Researcher: The target is the hydrogenase transcriptional regulatory protein hupR1 from Gimesia chilikensis, possibly one domain of it: MNWLILLVDDDPLILKSIRGALRPLEQTGTQIWSCHSAKEAIQILEESPIDLIISDENMGEMKGTELLSWVSGHSPETRRIILTGDHSLSPLIDSHSPAGVDAYLTKPFKNQDVLSIVVWLMTN

The starting minibinder is: NTPKEKEEKEEFEQKWMILVVETYKEINKEVNRKLSHLSRATQDAILNIIALILISIWQAIVDSL

Predicted structure:
Amino acid sequence: MNWLILLVDDDPLILKSIRGALRPLEQTGTQIWSCHSAKEAIQILEESPIDLIISDENMGEMKGTELLSWVSGHSPETRRIILTGDHSLSPLIDSHSPAGVDAYLTKPFKNQDVLSIVVWLMTN
Amino acid sequence: NTPKEKEEKEEFEQKWMILVVETYKEINKEVNRKLSHLSRATQDAILNIIALILISIWQAIVDSL
């Protein structure tokens, strides 16, 4: 598997946790990049094709949904996940949202939940 | 765990994860072909459940090592 996944969160503990959940995919050839802000994420996406972006919903200056709306216009083939604490959002809804979000992942998350959503999006 | 046991567990995890993903790709093709009469939302729900089941089985096997 040769995927490139970008993690965007200003909390380094969350980045470590998501990377830990995705370690089994890293072992099979998937690359995982991380950054701490939406500005950093935009710079990366302008220079590199990303297969999947997982963004925290709240990152100070720019919301994750605003970042992913930009991603949907710039790189519509990049799959888009929002990491949220809002349990009212369904993780399995389709991507018909105006923001172009393909799935939600709620905190706290289990490694299995992260892996299953990623495998589903990357192979569907 | 000894260093040898850790290495064997990691090799198993890698080989099984490759199998899970490749098996899931084939299941995805069959769902798209055989269940195309169902709504996309229903197909996606089925595929997500299958992914969760396969990953959960993988995790249970890895934990038993």
């Amino acid at each position: 598997m040769n995927w490139l996944i970008l993690l965007v969160d200003d909390d380094p503990l969350i980045l470590k946790s998501i990377r830990g959940a995705l370690r089994p995919l890293e072992q099979t050839g998937t690359q995982i990049w991380s950054c701490h802000s939406a500005k950093e994420a935009i710079q990366i996406l302008e220079e590199s094709p990303i297969d999947l972006i997982i963004s925290d919903e709240n990152m100070g200056e720019m919301k994750g949904t605003e970042l992913l709306s930009w991603v949907s216009g710039h790189s519509p083939e990049t799959r888009r996940i929002i990491l949220t604490g809002d349990h009212s959002l369904s993780p399995l809804i389709d991507s018909h949202s105006p923001a172009g979000v393909d799935a939600y992942l709620t905190k706290p998350f289990k490694n299995q939940d992260v892996l299953s959503i990623v495998v589903w999006l990357m192979t569907n | 765990n000894t260093p040898k046991e850790k290495e064997e567990k990691e090799e198993f995890e890698q080989k099984w994860m490759i199998l899970v993903v490749e098996t899931y790709k084939e299941i995805n093709k069959e769902v798209n072909r055989k269940l195309s009469h169902l709504s996309r939302a229903t197909q996606d729900a089925i595929l997500n459940i299958i992914a969760l089941i396969l990953i959960s089985i993988w995790q249970a096997i890895v934990d038993s090592l």

How does it sit?

Modeller: Every structure and outcome here reflects a prediction model's view of the interface, not a laboratory measurement. The binder uses two helices. On helix 1, E13 forms a salt bridge with target R23, M17 rests against target P24, L25 and T28, and Y24 covers target V119, W120 and T123. Helix 2 runs past target L92, W120, S116 and Q112.

Researcher: Binder R40 grazes target N124, and I55 sits against target Q112, L115 and S116. What does R40S+I55M, on helix 2, do to binding strength?

Modeller: Predicted binding strength drops sharply, and no reliable pose emerges. Flexible methionine may fit less well than branched isoleucine, but either replacement could be responsible.

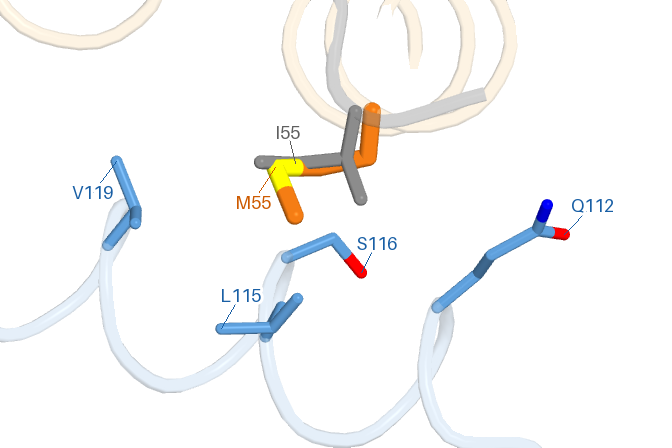
I55M overlaid on the earlier pose near target Q112, L115 and S116, with the old side chain gray, the new one orange and target residues blue. Throughout, dashed lines are the polar contacts of just the one model drawn; the text follows the consensus of the predictions, so the two can differ.

Researcher: Is complex formation favoured by E10Q+I55E? It alters I55 along with E10, which lightly brushes target Q27 from helix 1.

Modeller: It is strongly disfavoured in the prediction, which cannot place the binder with confidence. Burying a charge against target L115 is probably costly, though E10Q may contribute.

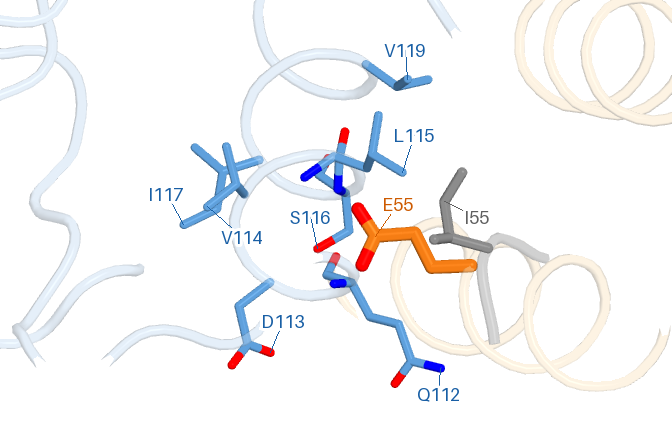
I55E overlaid on the earlier pose near target Q112, D113, L115 and S116.

Researcher: N48, on helix 2, lies against target L92 and W120. Would N48L improve on the working design?

Modeller: No, it is a large predicted setback, with no dependable pose. Leucine would seem to suit those hydrophobic neighbours, so the contacts don't explain this.

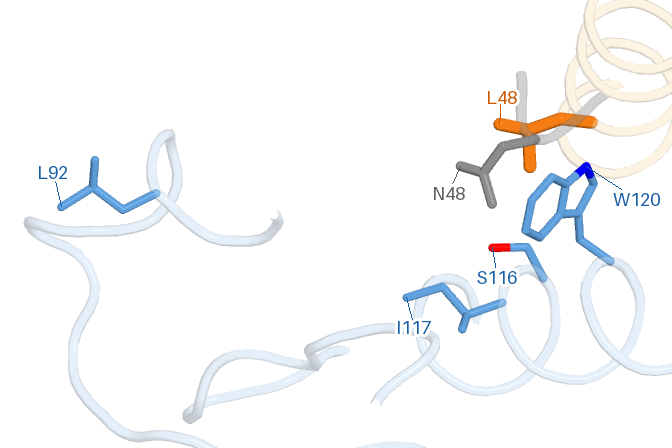
N48L beside target L92, S116, I117 and W120.

Researcher: How does K25H+N48L affect binding strength? The additional position, K25 on helix 1, leans on target T123.

Modeller: Computed binding is much weaker, and the binder's placement is uncertain. Histidine does not rescue N48L, and its own effect cannot be separated out.

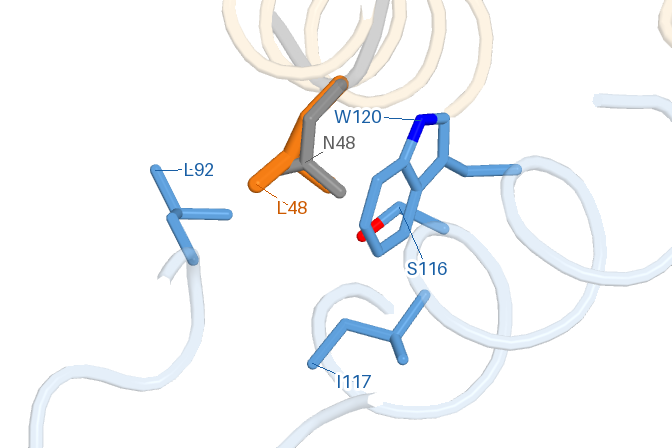
N48L overlaid on the earlier pose near target L92, I117 and W120.

Researcher: Does M17N+I55S favour the complex? These binder positions cover target P24, L25 and T28, and target Q112, L115 and S116, respectively.

Modeller: The complex is predicted to be heavily disfavoured, with no convincing arrangement. Smaller polar side chains probably strip hydrophobic packing from both helices, although their shares of the loss are unknown.

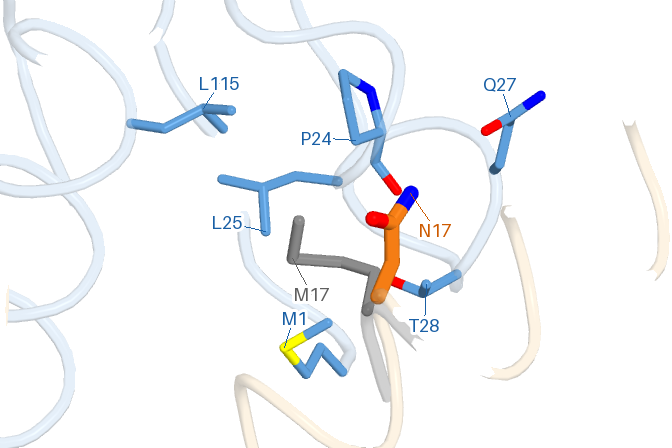
M17N overlaid on the earlier pose near target P24, L25 and T28.

Researcher: Would E10R be an improvement, given that the glutamate only skims target Q27?

Modeller: No, the model shows a major setback and no trustworthy pose. Target R23 is nearby, so reversing the binder's charge here may turn attraction into repulsion.

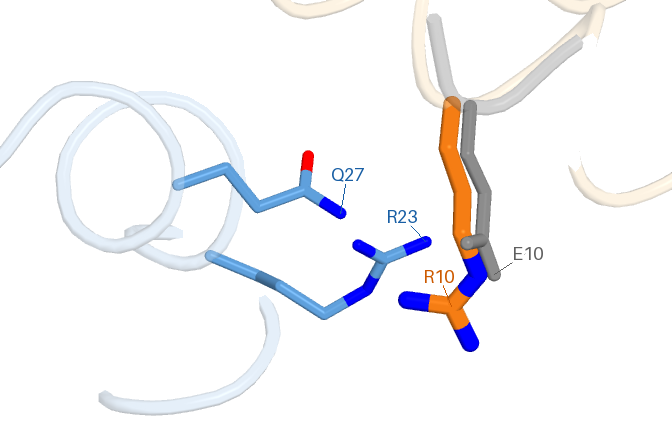
E10R beside target R23 and Q27.

Researcher: On helix 2, L52 touches target S116, next to I55's patch. What is the impact of L52K+I55V on binding strength?

Modeller: Predicted strength is about the same, so the starting sequence remains the working design. K52 still touches target S116, and V55 keeps target Q112, L115 and S116. Binder M17 also reaches target L115, and binder S56 hydrogen-bonds to target Q112. Valine plausibly fits because it shares isoleucine's branched, nonpolar shape.

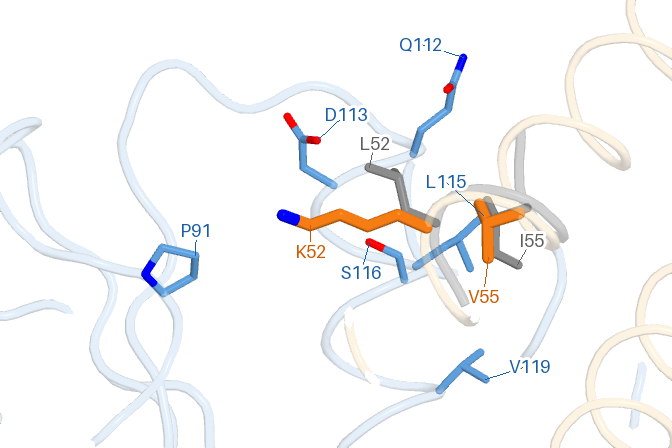
L52K+I55V near target Q112, L115 and S116.

Researcher: N28, on helix 1, hydrogen-bonds to the backbone of target T123. Is complex formation favoured or disfavoured by N28V?

Modeller: Strongly favoured in the prediction, and this variant becomes the working design. V28 trades that bond for packing against target N124. Binder L52 gains contact with target Q112, while N48 loses target W120. A compact nonpolar group may settle here more easily than an amide that must shed water.

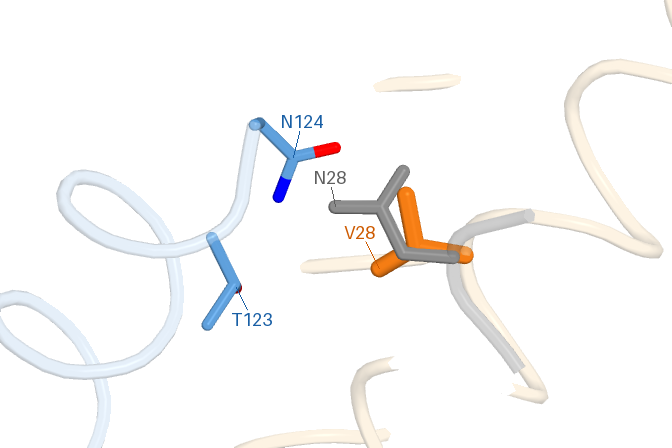
N28V beside target T123 and N124.

Researcher: Would adding I55R improve that design? The isoleucine still meets target Q112, L115 and S116.

Modeller: No, it is a severe predicted setback that leaves the pose unresolved. This replacement isolates position 55, and suggests that a long, charged side chain does not suit the patch.

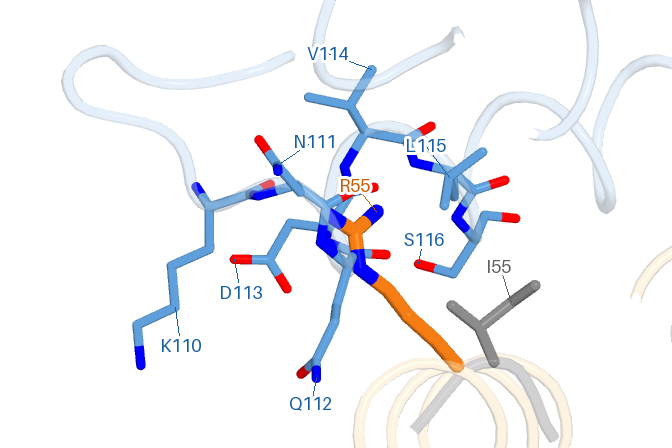
I55R overlaid on the earlier pose near target Q112, L115 and S116.

Researcher: What happens to binding strength with L47M+I55R? L47, also on helix 2, has only glancing contact with target W120 and N124.

Modeller: Modelled strength falls steeply, again without a reliable pose. The arginine is probably enough to account for that, and L47M does not make up for it.

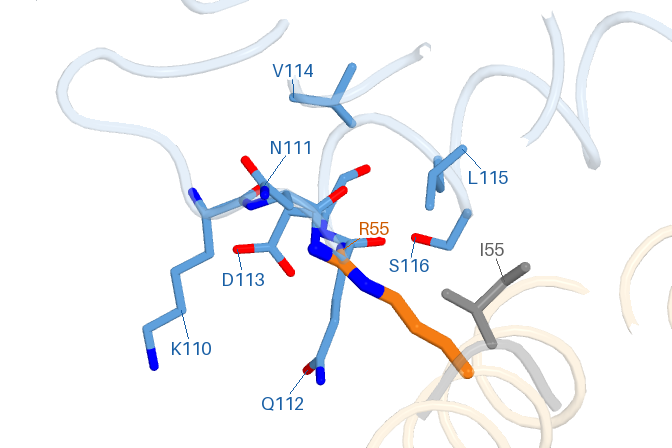
I55R overlaid on the earlier pose beside target residues K110 through S116.

Researcher: Does E10I, at the binder position brushing target Q27, favour complex formation?

Modeller: It is predicted to disfavour it strongly. I10 still only brushes Q27. Binder D44 gains a hydrogen bond to target N124 and N48 regains target W120, while V28 loses target N124. Since both arginine and isoleucine fare badly, the negative charge near target R23 probably matters.

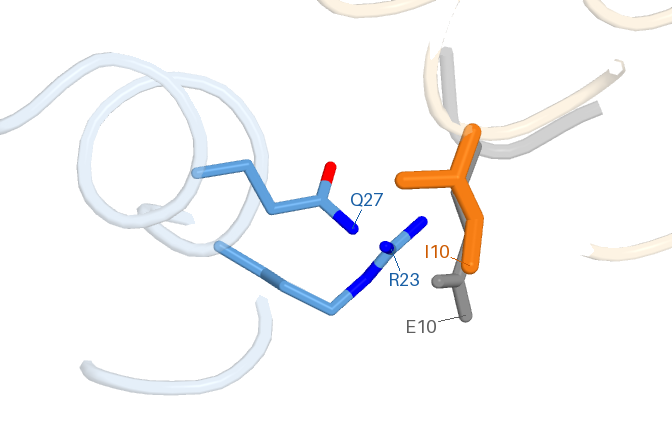
E10I beside target R23 and Q27.

Researcher: Would switching to Y24N+I55W help? Binder Y24 covers target V119, W120 and T123, and I55 occupies the patch around target L115.

Modeller: No, that is a large computed setback, with no clear placement. Asparagine may give up a broad aromatic contact while tryptophan crowds its site, but this variant cannot distinguish the two.

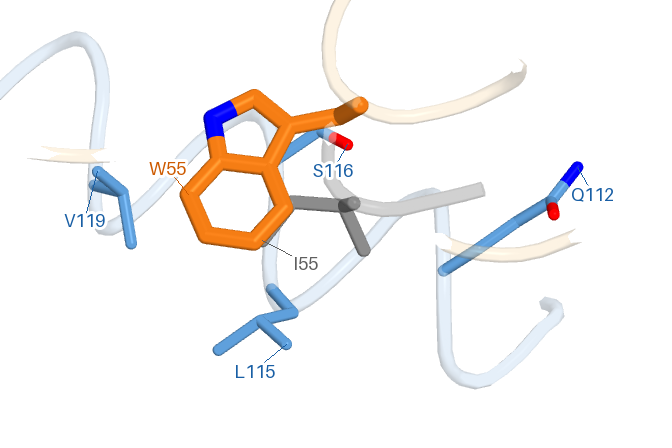
I55W near target Q112, L115, S116 and V119.

Researcher: Binder N48 now touches only target L92, and L52 touches target Q112 and S116. How does N48L+L52K affect binding strength?

Modeller: Predicted strength rises greatly, and both replacements join N28V in the working design. L48 nestles among target P91, L92, I117 and W120, while K52 keeps only target S116. Filling that hydrophobic patch is a plausible reason. Yet N48L alone does badly in the starting design, so any benefit seems to depend on V28, K52 or both.

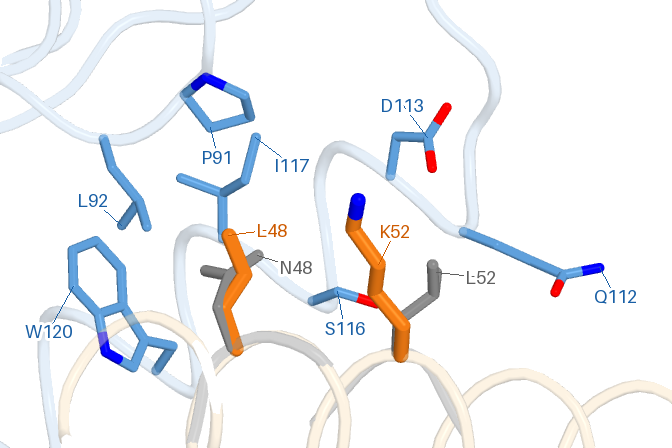
N48L+L52K near target P91, L92, S116, I117 and W120.

Researcher: Is the complex favoured by M17Y+D44V? Binder M17 rests on target P24, L25 and T28, and D44, on helix 2, on target W120.

Modeller: It is strongly disfavoured in the model. Y17 keeps target P24 and L25 and exchanges T28 for M1 and L115. V44 touches target L92 and W120, with a backbone hydrogen bond to W120. However, binder V21 loses target V119, and Q59 loses target Q112. The bulky ring might shift the helices, or the lost charge might matter.

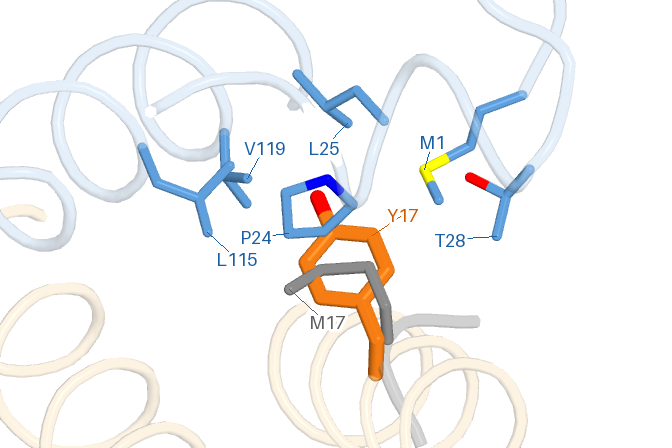
M17Y near target M1, P24, L25 and L115.

Researcher: Would M17L alone, at that same site by target P24, improve the working design?

Modeller: No, it is predicted to be a lateral move, so methionine stays. L17 holds target P24 and L25 and trades T28 for M1, while binder A51 loses its packing against target S116. Leucine seems to supply a comparable nonpolar surface.

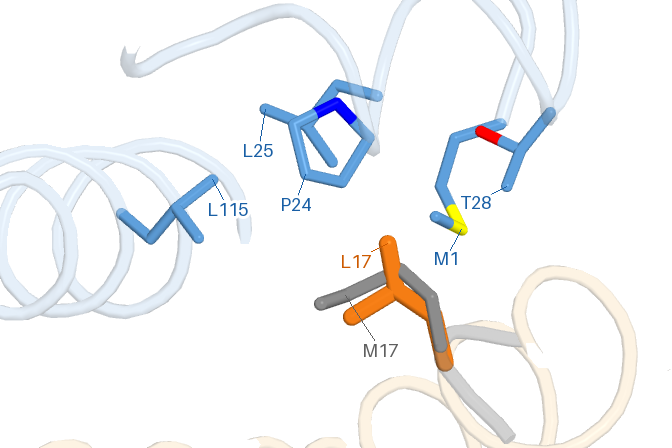
M17L near target M1, P24, L25 and T28.

Researcher: N32, on helix 1, has no consistent target contact, and W58, on helix 2, lies against target P24. What does N32R+W58Y do to binding strength?

Modeller: Predicted strength increases, and both replacements are carried forward. R32 hydrogen-bonds to target N124, and Y58 stays against target P24. Binder E13 gains a hydrogen bond to target Q27, and D44 a backbone hydrogen bond to target W120, while A51 loosens from target S116. Arginine's reach may help while tyrosine preserves ring packing on proline, but neither can be credited alone.

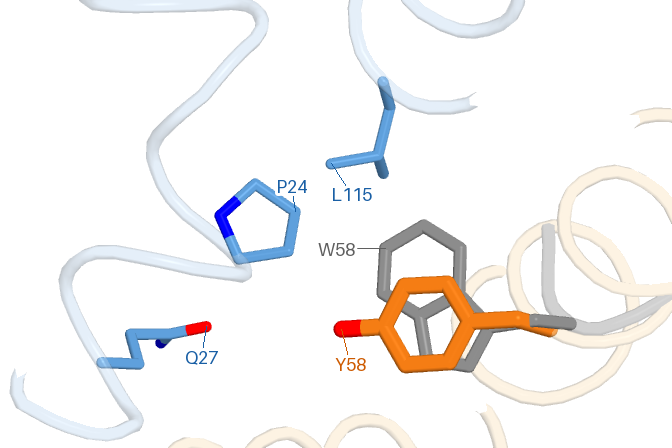
W58Y near target P24, Q27 and L115.

Researcher: A51, on helix 2, now only grazes target S116 and W120. Would A51Y be a step up?

Modeller: No, it is a large predicted setback, and no credible pose remains. Alanine probably sits where the two proteins leave too little room for a ring.

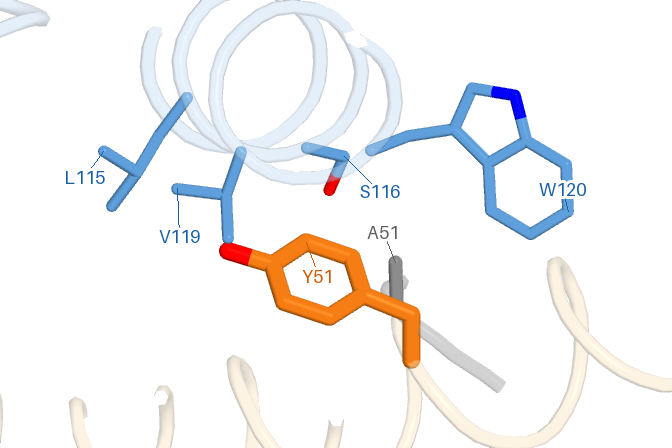
A51Y near target L115, S116, V119 and W120.

Researcher: Which design is best overall?

Modeller: The one carrying N28V+N32R+N48L+L52K+W58Y, which is predicted to bind far better than the start and has a confidently modelled interface: NTPKEKEEKEEFEQKWMILVVETYKEIVKEVRRKLSHLSRATQDAILLIIAKILISIYQAIVDSL

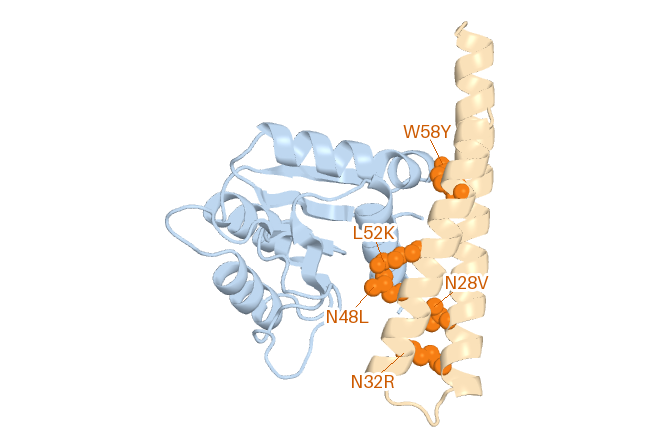
The whole final complex, with the target pale blue, the binder pale orange and side chains that differ from the start as orange spheres.

Researcher: What does this target want from a binder?

Modeller: The predictions favour a nonpolar centre with closely matched side-chain sizes. Binder position 55 suits isoleucine against target Q112, L115 and S116, with valine tolerated alongside K52. Leucine at 48 suits target P91, L92, I117 and W120, at least when V28 and K52 are present. Position 17 accepts methionine or leucine by target P24 and L25. The best design also keeps aromatic rings at 24, over target V119, W120 and T123, and at 58, against target P24.

At the edges, they favour glutamate at binder position 10, which joins E13 in salt-bridging target R23 in the final complex. By target N124, they favour valine at 28, and arginine at 32 as part of the pair with Y58.

They argue against removing the negative charge at 10, placing a large ring at 51, or putting arginine at 55. Other polar, long or bulky residues at 55, asparagine or tyrosine at 17, and asparagine at 24 also look risky, though that evidence comes only from paired replacements.